# Shaping a nanobody against a halobacterial output domain

The target is a halobacterial output domain-containing protein from Halobacteria, and the sequence used here may be just one domain of it. The binding site combines helical surface, a beta strand and adjoining loops.

Target sequence: MPESPHDRSNAGPQAYRTDGYSMISTRVVLVIADETGTEIDALPTLYETINPEALDQLVESATDRAVSVTFEYYNHRITVTGDGEIDVRPV

The binder is a nanobody of 124 residues, starting from this sequence: QVQLQESGGGLVQAGGSLRLSCAASGRSFSTYNMGWFRQAPGKEREFVATVFSKGGILVYADFVKGRFTLSRDNAKNMVYLQMNSLKPEDTAVYYCGATGGDIYSVLEVDYAYWGQGTQVTVSS

Backbone model:
């Protein structure tokens, strides 16, 4: 079982969520796959929306600064907080 | 290199609104990430909001809480910060800043270009 709320919200099976080292960009794709019931290889690549490394760098720069990052991916509005929580909402 | 000039500051009562503008001159405005920071007397310059050149990414400091809206107009080389429901604690000099499009950060140290600032004063 994940020990923090953002770990539970971002991952499928417990093996991927319990160690807490998944990059934000990876977690966004997994959350969207889970929310939409879409297999990961059927999703558009995140790169076409934002470079995954850039997203990871941006969220890391926001650590402990009380800021939130918002973008759209696969018809959802994604909000990532500086503490790594991911919220998804249909557009 | 890009040069930045802020405008639209002023004195307003609490609960009021202001629209800040940042005009950019120089090449390739559409490739820069554009942000707003603010500095109250005796304090460090703090992040307010940034819009990134790719992907429509918007970042806001949590103290904004939906009161400010950041937008950009690449055709006019302008960035706007619409500030509503202003509070006395929003009193500061507001600076427009820019990074190259490959730099993704909310940290002041990563912004290479700055305007001279525009004063916002919110009276209670």
């Amino acid at each position: 079982m994940p020990e923090s709320p953002h770990d539970r919200s971002n991952a499928g099976p417990q093996a991927y969520r319990t160690d807490g080292y998944s990059m934000i960009s990876t977690r966004v794709v997994l959350v969207i796959a889970d929310e939409t019931g879409t297999e990961i290889d059927a999703l558009p690549t995140l790169y076409e929306t934002i470079n995954p490394e850039a997203l990871d760098q941006l969220v890391e720069s926001a650590t402990d600064r009380a800021v939130s990052v918002t973008f759209e991916y696969y018809n959802h509005r994604i909000t990532v907080t500086g503490d790594g929580e991911i919220d998804v909402r249909p557009v | 290199q890009v040069q930045l000039q802020e405008s639209g500051g002023g004195l307003v009562q609490a609960g009021g609104s202001l629209r800040l503008s940042c005009a950019a001159s120089g090449r390739s405005f559409s490739t820069y990430n554009m942000g707003w920071f603010r500095q109250a007397p005796g304090k460090e310059r703090e992040f307010v909001a940034t819009v990134f050149s790719k992907g429509g990414i918007l970042v806001y400091a949590d103290f904004v809480k939906g009161r400010f809206t950041l937008s950009r107009d690449n055709a006019k080389n302008m960035v706007y910060l619409q500030m509503n429901s202003l509070k006395p604690e929003d009193t500061a000099v507001y600076y427009c800043g820019a990074t190259g499009g490959d730099i993704y950060s909310v940290l002041e140290v990563d912004y290479a270009y700055w305007g001279q600032g525009t004063q916002v004063t919110v009276s209670s």

Nothing here has been tested at the bench: the structures and every effect on binding are computed predictions. Residues are numbered sequentially along each chain, not by an antibody scheme, and substitutions always belong to the binder.

In the starting model, binder L58, Y60 and D62 make backbone hydrogen bonds with target T70, S68 and A66, respectively. Side chains from the binder's CDR2 loop meet target I50, L58, V67 and V69, while its CDR3 loop lies along the target helix bearing A54 and S61. Note that both chains have an L58.

## 1. V59L and Y104D

Binder V59 rests against target L58, V67 and V69, and binder Y104 against target A54 and L58. How do these substitutions alter recognition of the target?

Predicted recognition worsens sharply, and the starting design stays. The variant has no reliable pose. Crowding at position 59 or a charge beside a nonpolar surface could be responsible.

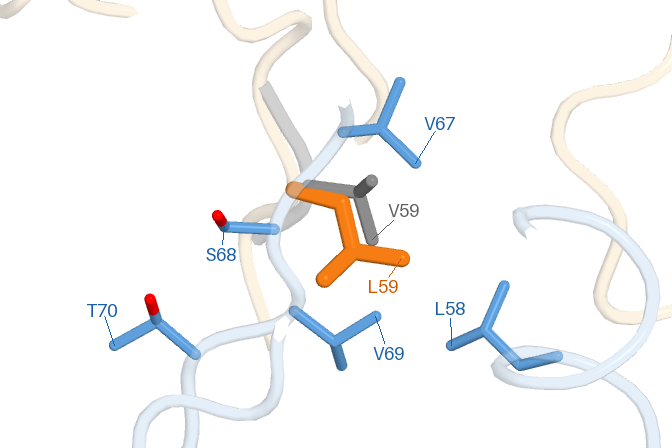
V59L laid onto the earlier pose near target L58, V67 and V69, with the old side chain gray, the new one orange and target residues blue. In every panel, a dashed line is a polar contact in that particular model; the discussion ignores those that don't recur across predictions.

## 2. Y104T and L107V

Binder Y104 contacts target A54 and L58, while binder L107 meets target S61 and R65. What happens to binding if both shrink?

Predicted binding stays about level, and neither substitution is kept. Threonine retains both of tyrosine's partners, while valine only grazes target R65. An aromatic ring at position 104 appears dispensable.

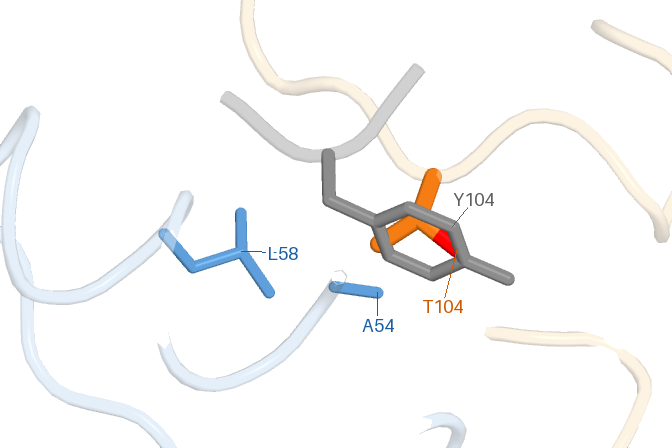
Y104T beside target A54 and L58.

## 3. F52L and S105W

Binder F52 leans on target L58, and binder S105 just brushes target L58 and S61. Is this pair likely to reinforce the interaction?

No, it is predicted to leave it much as it is, so the starting design remains. Tryptophan covers target I50, A54 and L58, but the new leucine finds no lasting contact. Gain and loss may cancel.

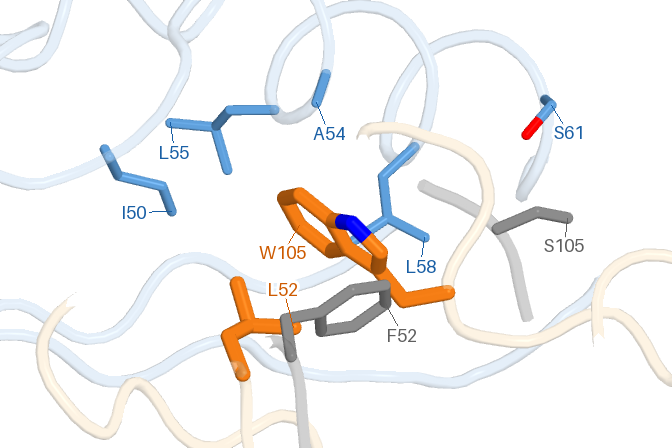
S105W and F52L with target I50, A54 and L58.

## 4. I103V and S105D

Binder I103 has no consistent partner, and binder S105 lightly touches target L58 and S61. How does changing them affect recognition?

Recognition is predicted to improve, making this the best design so far. The contacts do not explain why: neither new residue gains a partner, and binder Y104 and V106 both lose contacts.

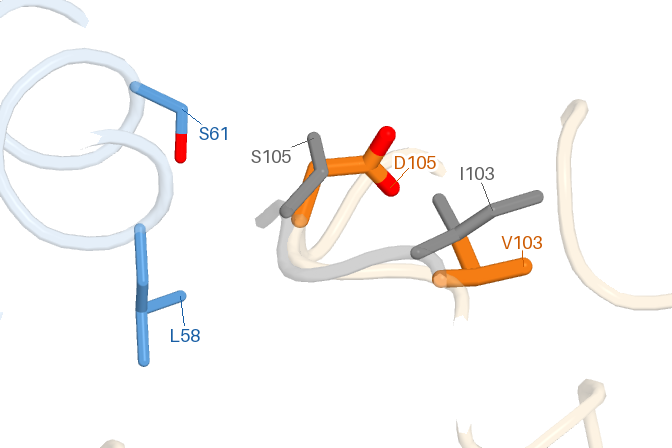
S105D and I103V with target L58 and S61.

## 5. I57K and V106A

Binder I57 sits against target I50 and F71, while binder V106 now only skims target R65. Suppose we introduce lysine and alanine: what happens to binding?

Predicted binding falls steeply, and the variant is dropped. The model cannot place it with confidence. A charged lysine facing two hydrophobic residues is the likelier cause, although V106A may contribute.

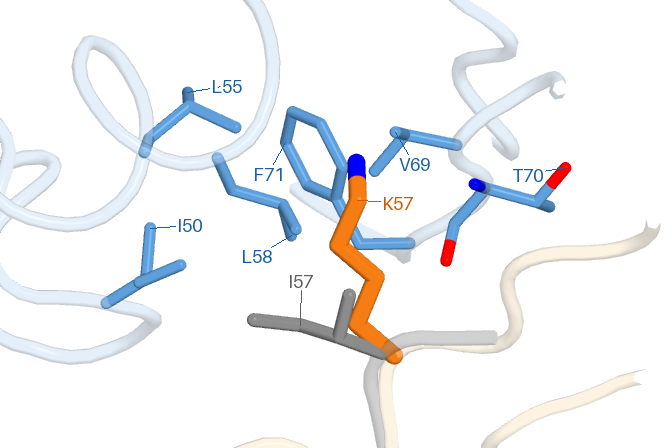
I57K laid onto the earlier pose near target I50, V69 and F71.

## 6. L58Y and V59I

Binder L58 pairs its backbone with target T70, and binder V59 contacts target L58, V67 and V69. Are larger residues likely to strengthen the interaction?

No, the prediction is about the same, and the pair is set aside. All those contacts survive, probably because the backbone bond needs no particular side chain and isoleucine retains valine's branched, nonpolar character.

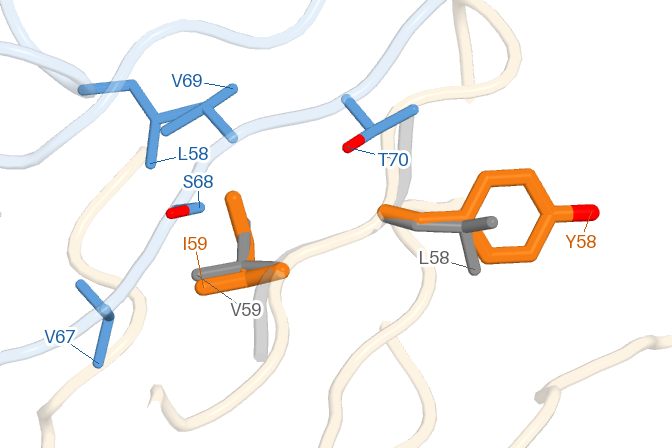
V59I and L58Y with target L58, V67, V69 and T70.

## 7. G56H and Y104F

Binder G56 grazes target T70 and F71, and binder Y104 rests on target A54. How does recognition respond to these substitutions?

It worsens in the model, so neither is kept. Histidine makes only glancing contact. Phenylalanine spreads over target I50, A54, L55, L58 and V69, but binder F52 and V59 lose target L58, and binder D62 loses its hydrogen bond to target S68. The new packing may displace more useful contacts.

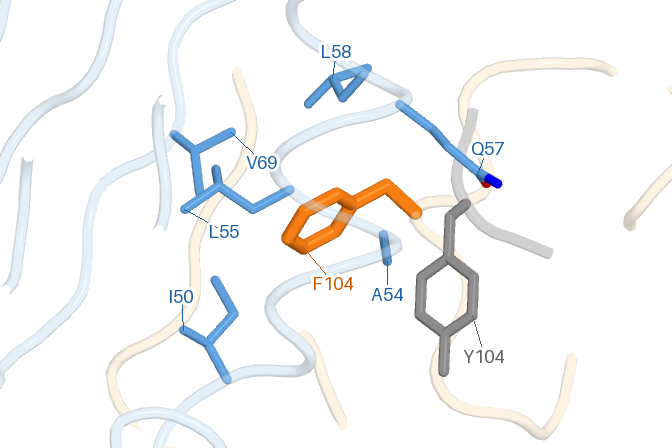
Y104F among target I50, A54, L55, L58 and V69.

## 8. I57P and Y104F

Binder I57 covers target I50 and F71, and binder Y104 meets target A54. What happens to binding when proline accompanies the phenylalanine?

Computed binding drops heavily, and the pair is discarded. No dependable pose emerges. Proline restricts the backbone and might distort the neighbouring strand pairing, though its effect is not isolated.

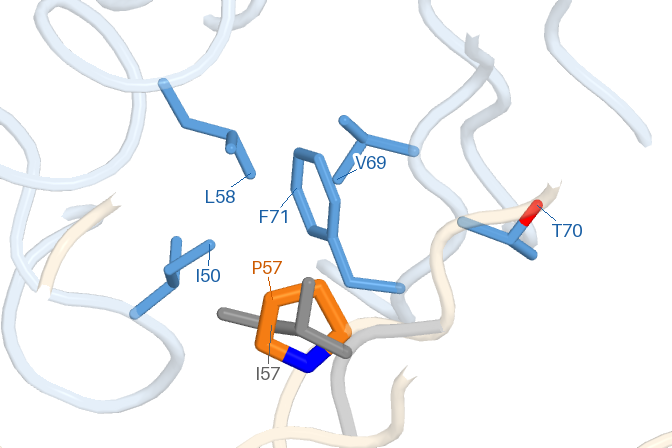
I57P near target I50, T70 and F71.

## 9. F52N and D105N

Binder F52 presses on target L58, while binder D105 hardly reaches target L58 and S61. Are two asparagines likely to reinforce the interaction?

No, they are predicted to undermine it badly and are not retained. The pose shifts, and neither asparagine holds a steady contact. Trading a hydrophobic ring for a small polar group plausibly removes support, and the lost charge may matter too.

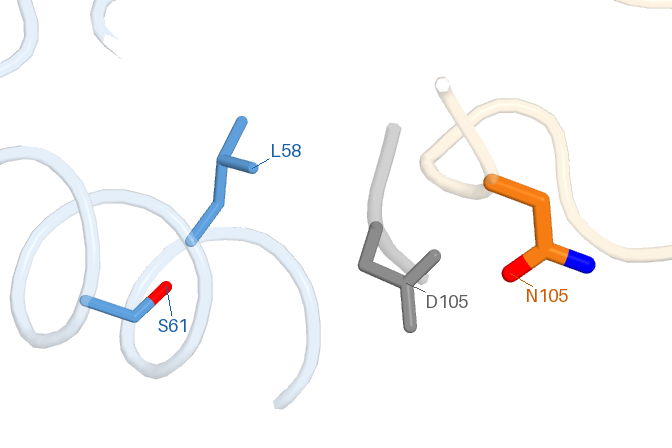
D105N with target L58 and S61.

## 10. G56L and V59I

Binder G56 skims target T70 and F71, and binder V59 lies against target L58, V67 and V69. How does this pair alter recognition?

Predicted recognition worsens, and the best design so far stands. Isoleucine keeps valine's partners and leucine adds little contact, while binder D62 loses its hydrogen bond to target S68. Since V59I is tolerated in variant 6, suspicion falls on replacing the flexible glycine.

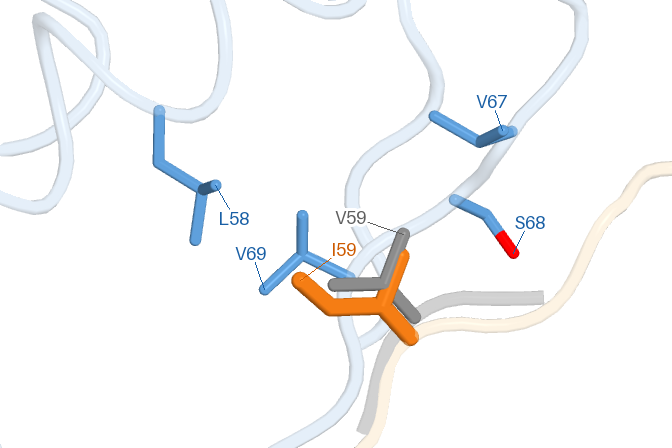
V59I against target L58, V67 and V69.

## 11. I57V and L107D

Binder I57 contacts target I50 and F71, and binder L107 lies against target R65. If we introduce valine and aspartate, what happens to binding?

Predicted binding increases, and both substitutions join I103V and S105D in the best design so far. Valine keeps both hydrophobic partners, and binder Y104 picks up target N51. Aspartate only brushes target R65, but a negative charge may suit that arginine's surroundings.

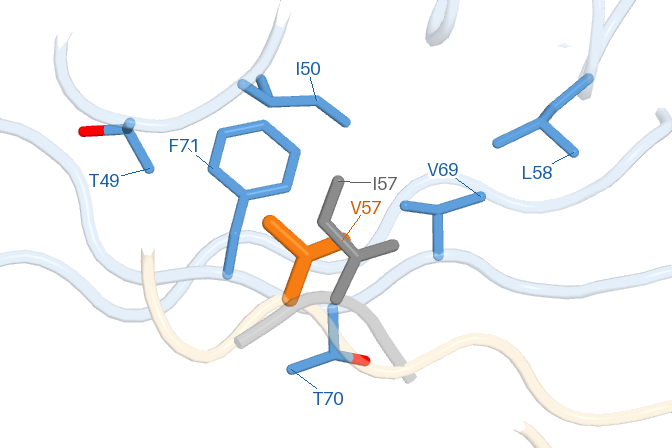
I57V beside target I50 and F71.

## 12. F52Y and V59L

Binder F52 rests on target L58, and binder V59 now on target V67 and V69. Are these conservative substitutions likely to strengthen the interaction?

No, the model has it greatly weakened, and both are dropped. Leucine keeps valine's contacts, but tyrosine scarcely reaches target L58. Its hydroxyl may fit poorly, or leucine's shape may be at fault, since V59L also appears in variant 1.

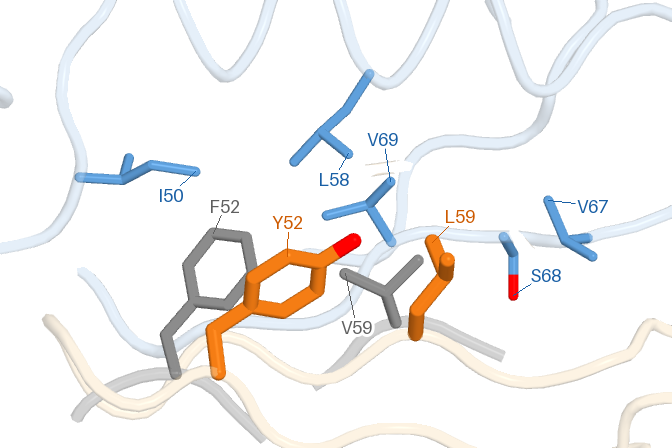
V59L and F52Y with target L58, V67 and V69.

## 13. G55K and D107Y

Binder G55 lightly touches target T49, as binder D107 does target R65. How do two bulkier residues change recognition?

Predicted recognition becomes far worse, so neither goes forward. Without a trustworthy pose, the explanation is tentative: lysine may strain the CDR2 turn, while tyrosine removes a negative charge near target R65.

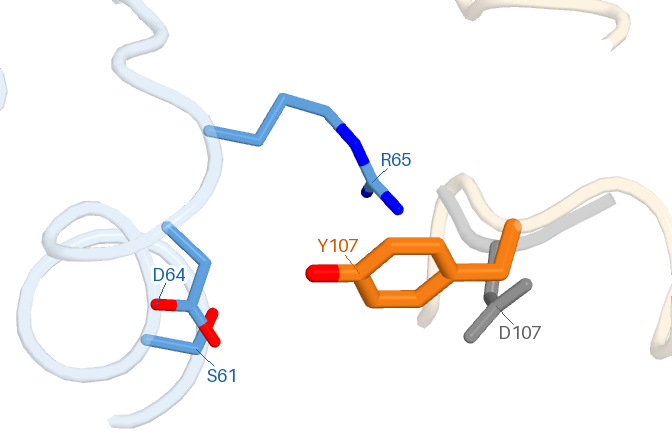
D107Y laid onto the earlier pose near target S61, D64 and R65.

## 14. V57D and L58I

Binder V57 nestles against target I50 and F71, and binder L58 bonds to the backbone of target T70. What happens to binding with aspartate and isoleucine here?

Binding is predicted to fall sharply, and the variant is discarded. It has no convincing pose. As with lysine earlier, putting a charge against this hydrophobic patch is the probable cost.

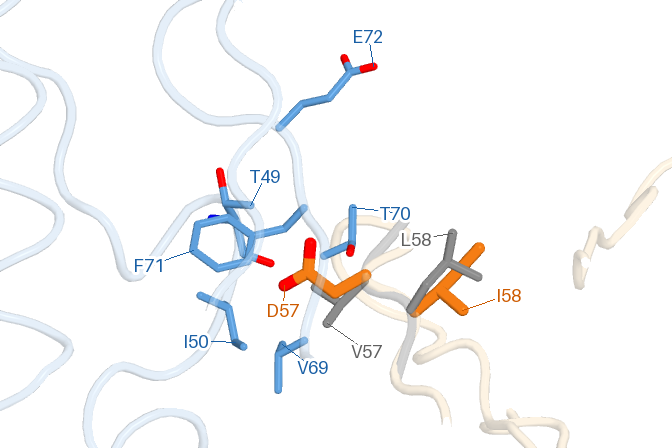
V57D and L58I laid onto the earlier pose near target I50, T70 and F71.

## 15. Y104F and D107L

Binder Y104 contacts target N51 and A54, while binder D107 grazes target R65. Is a more hydrophobic pair likely to reinforce the interaction?

No, it is expected to undermine it severely and is left behind. Leucine lies against target R65 again, phenylalanine keeps only target A54, and binder F52 loses target L58. Nonpolar contact seems a poor exchange for the charge, the hydroxyl or both.

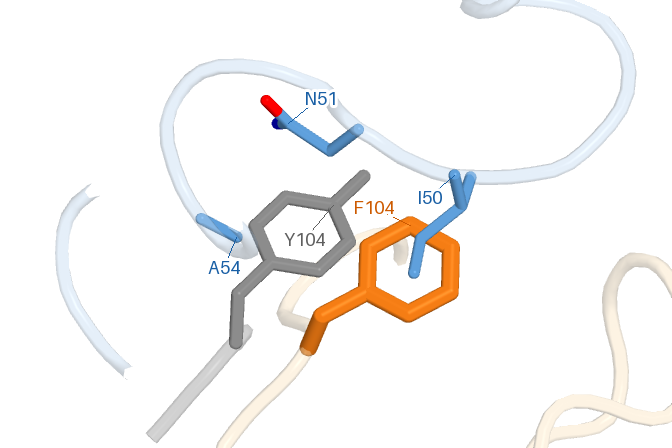
Y104F with target I50, N51 and A54.

## 16. L58K and Y104L

Binder L58 pairs with the backbone of target T70, and binder Y104 meets target N51 and A54. How does replacing them alter recognition?

Modelled recognition worsens, and neither substitution stays. Lysine preserves the backbone bond. The new leucine reaches target A54, L55 and L58, while binder F52 again loses target L58, suggesting that a greasy residue at 104 can interfere with CDR2 packing.

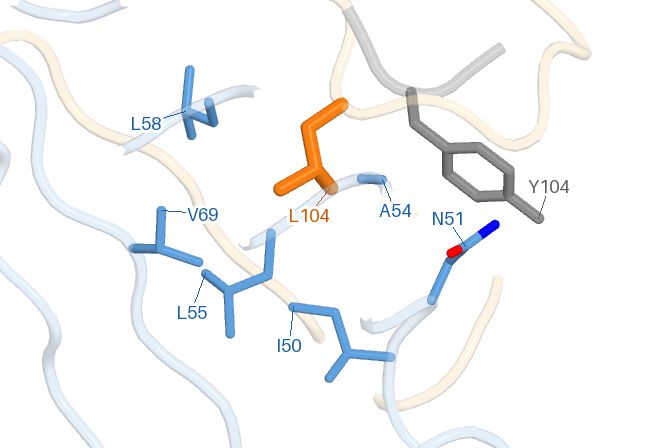
Y104L among target A54, L55 and L58.

## 17. Y104G and D105T

Binder Y104 lies on target N51 and A54, and binder D105 now just skims target R65. Suppose we introduce glycine and threonine: what happens to binding?

Predicted binding increases, giving a new best design so far. The glycine's backbone hydrogen bonds to target Q57 and L58, while threonine only brushes target L58 and S61. Binder F52 gains target A54, and binder V106 regains a backbone hydrogen bond to target S61. Removing the ring probably lets CDR3 settle closer to the helix, though D105T may share the credit.

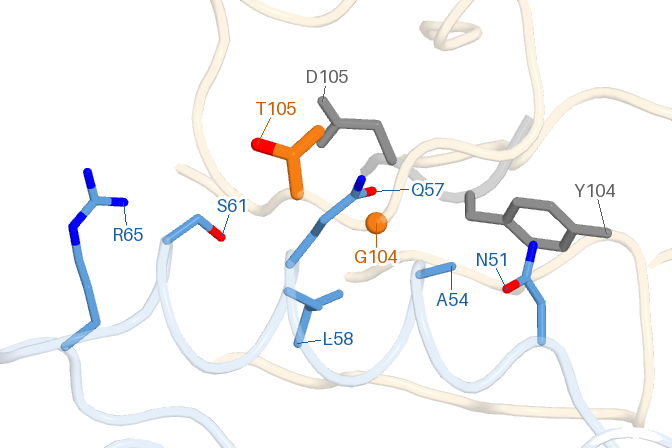
Y104G and D105T with target A54, Q57, L58 and S61.

## 18. T50S and D107T

Binder T50 has marginal contact with target L58, and binder D107 now forms a salt bridge with target R65. Are these substitutions likely to reinforce the interaction?

No, they are predicted to weaken it greatly and are not kept. Serine has no stable partner, threonine only grazes target R65, and binder G104 loses both hydrogen bonds. The salt bridge may have been holding CDR3 in place, although T50S could also contribute.

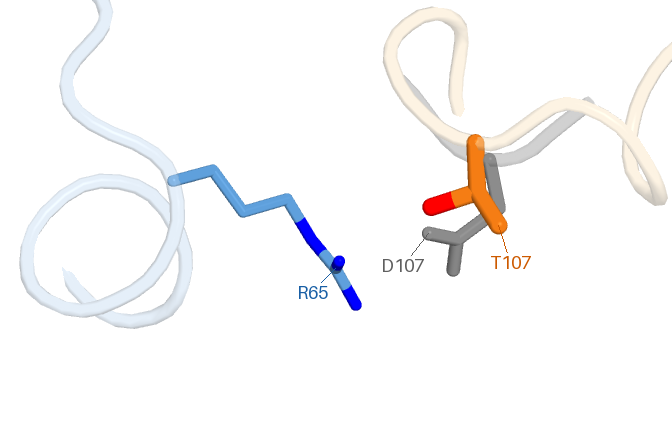
D107T near target R65, with the old binder laid onto the new pose.

## What this target wants from a binder

The best design overall is variant 17, predicted to bind far better than the start. It carries I57V, I103V, Y104G, S105T (by way of aspartate) and L107D.

Final sequence: QVQLQESGGGLVQAGGSLRLSCAASGRSFSTYNMGWFRQAPGKEREFVATVFSKGGVLVYADFVKGRFTLSRDNAKNMVYLQMNSLKPEDTAVYYCGATGGDVGTVDEVDYAYWGQGTQVTVSS

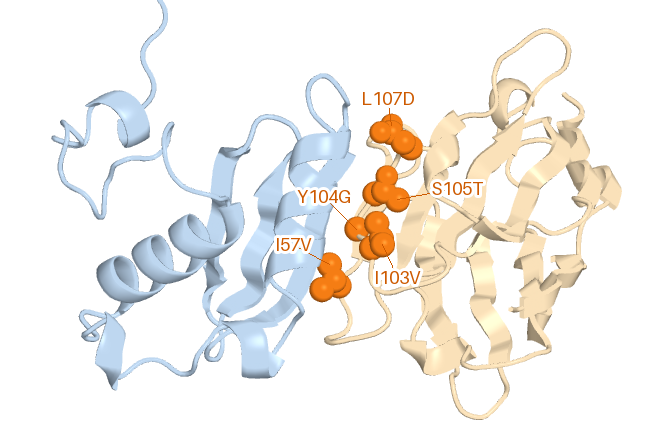
The final complex, with the target pale blue, the binder pale orange and side chains that differ from the start as orange spheres.

The predictions favor backbone pairing beside a compact hydrophobic patch. Binder L58, Y60 and D62 bond to target T70, S68 and A66. Nonpolar side chains fill in alongside: binder F47 on target V67, binder F52 on target A54, L55 and L58, binder V57 on target I50 and F71, and binder V59 on target L58 and V69. Valine or isoleucine appears to suit binder positions 57 and 59.

Along the helix, the predictions favor a close approach over bulk. Glycine at binder position 104 offers its backbone to target Q57 and L58, binder V106 adds packing and a backbone bond to target S61, and aspartate at binder position 107 pairs with target R65.

The models argue against charge or proline at binder position 57, polar groups at 52, leucine at 59, large replacements for G55 and G56, phenylalanine or leucine at 104, and giving up D107. Because every variant changes two residues, these preferences are inferences, firmest where several variants agree.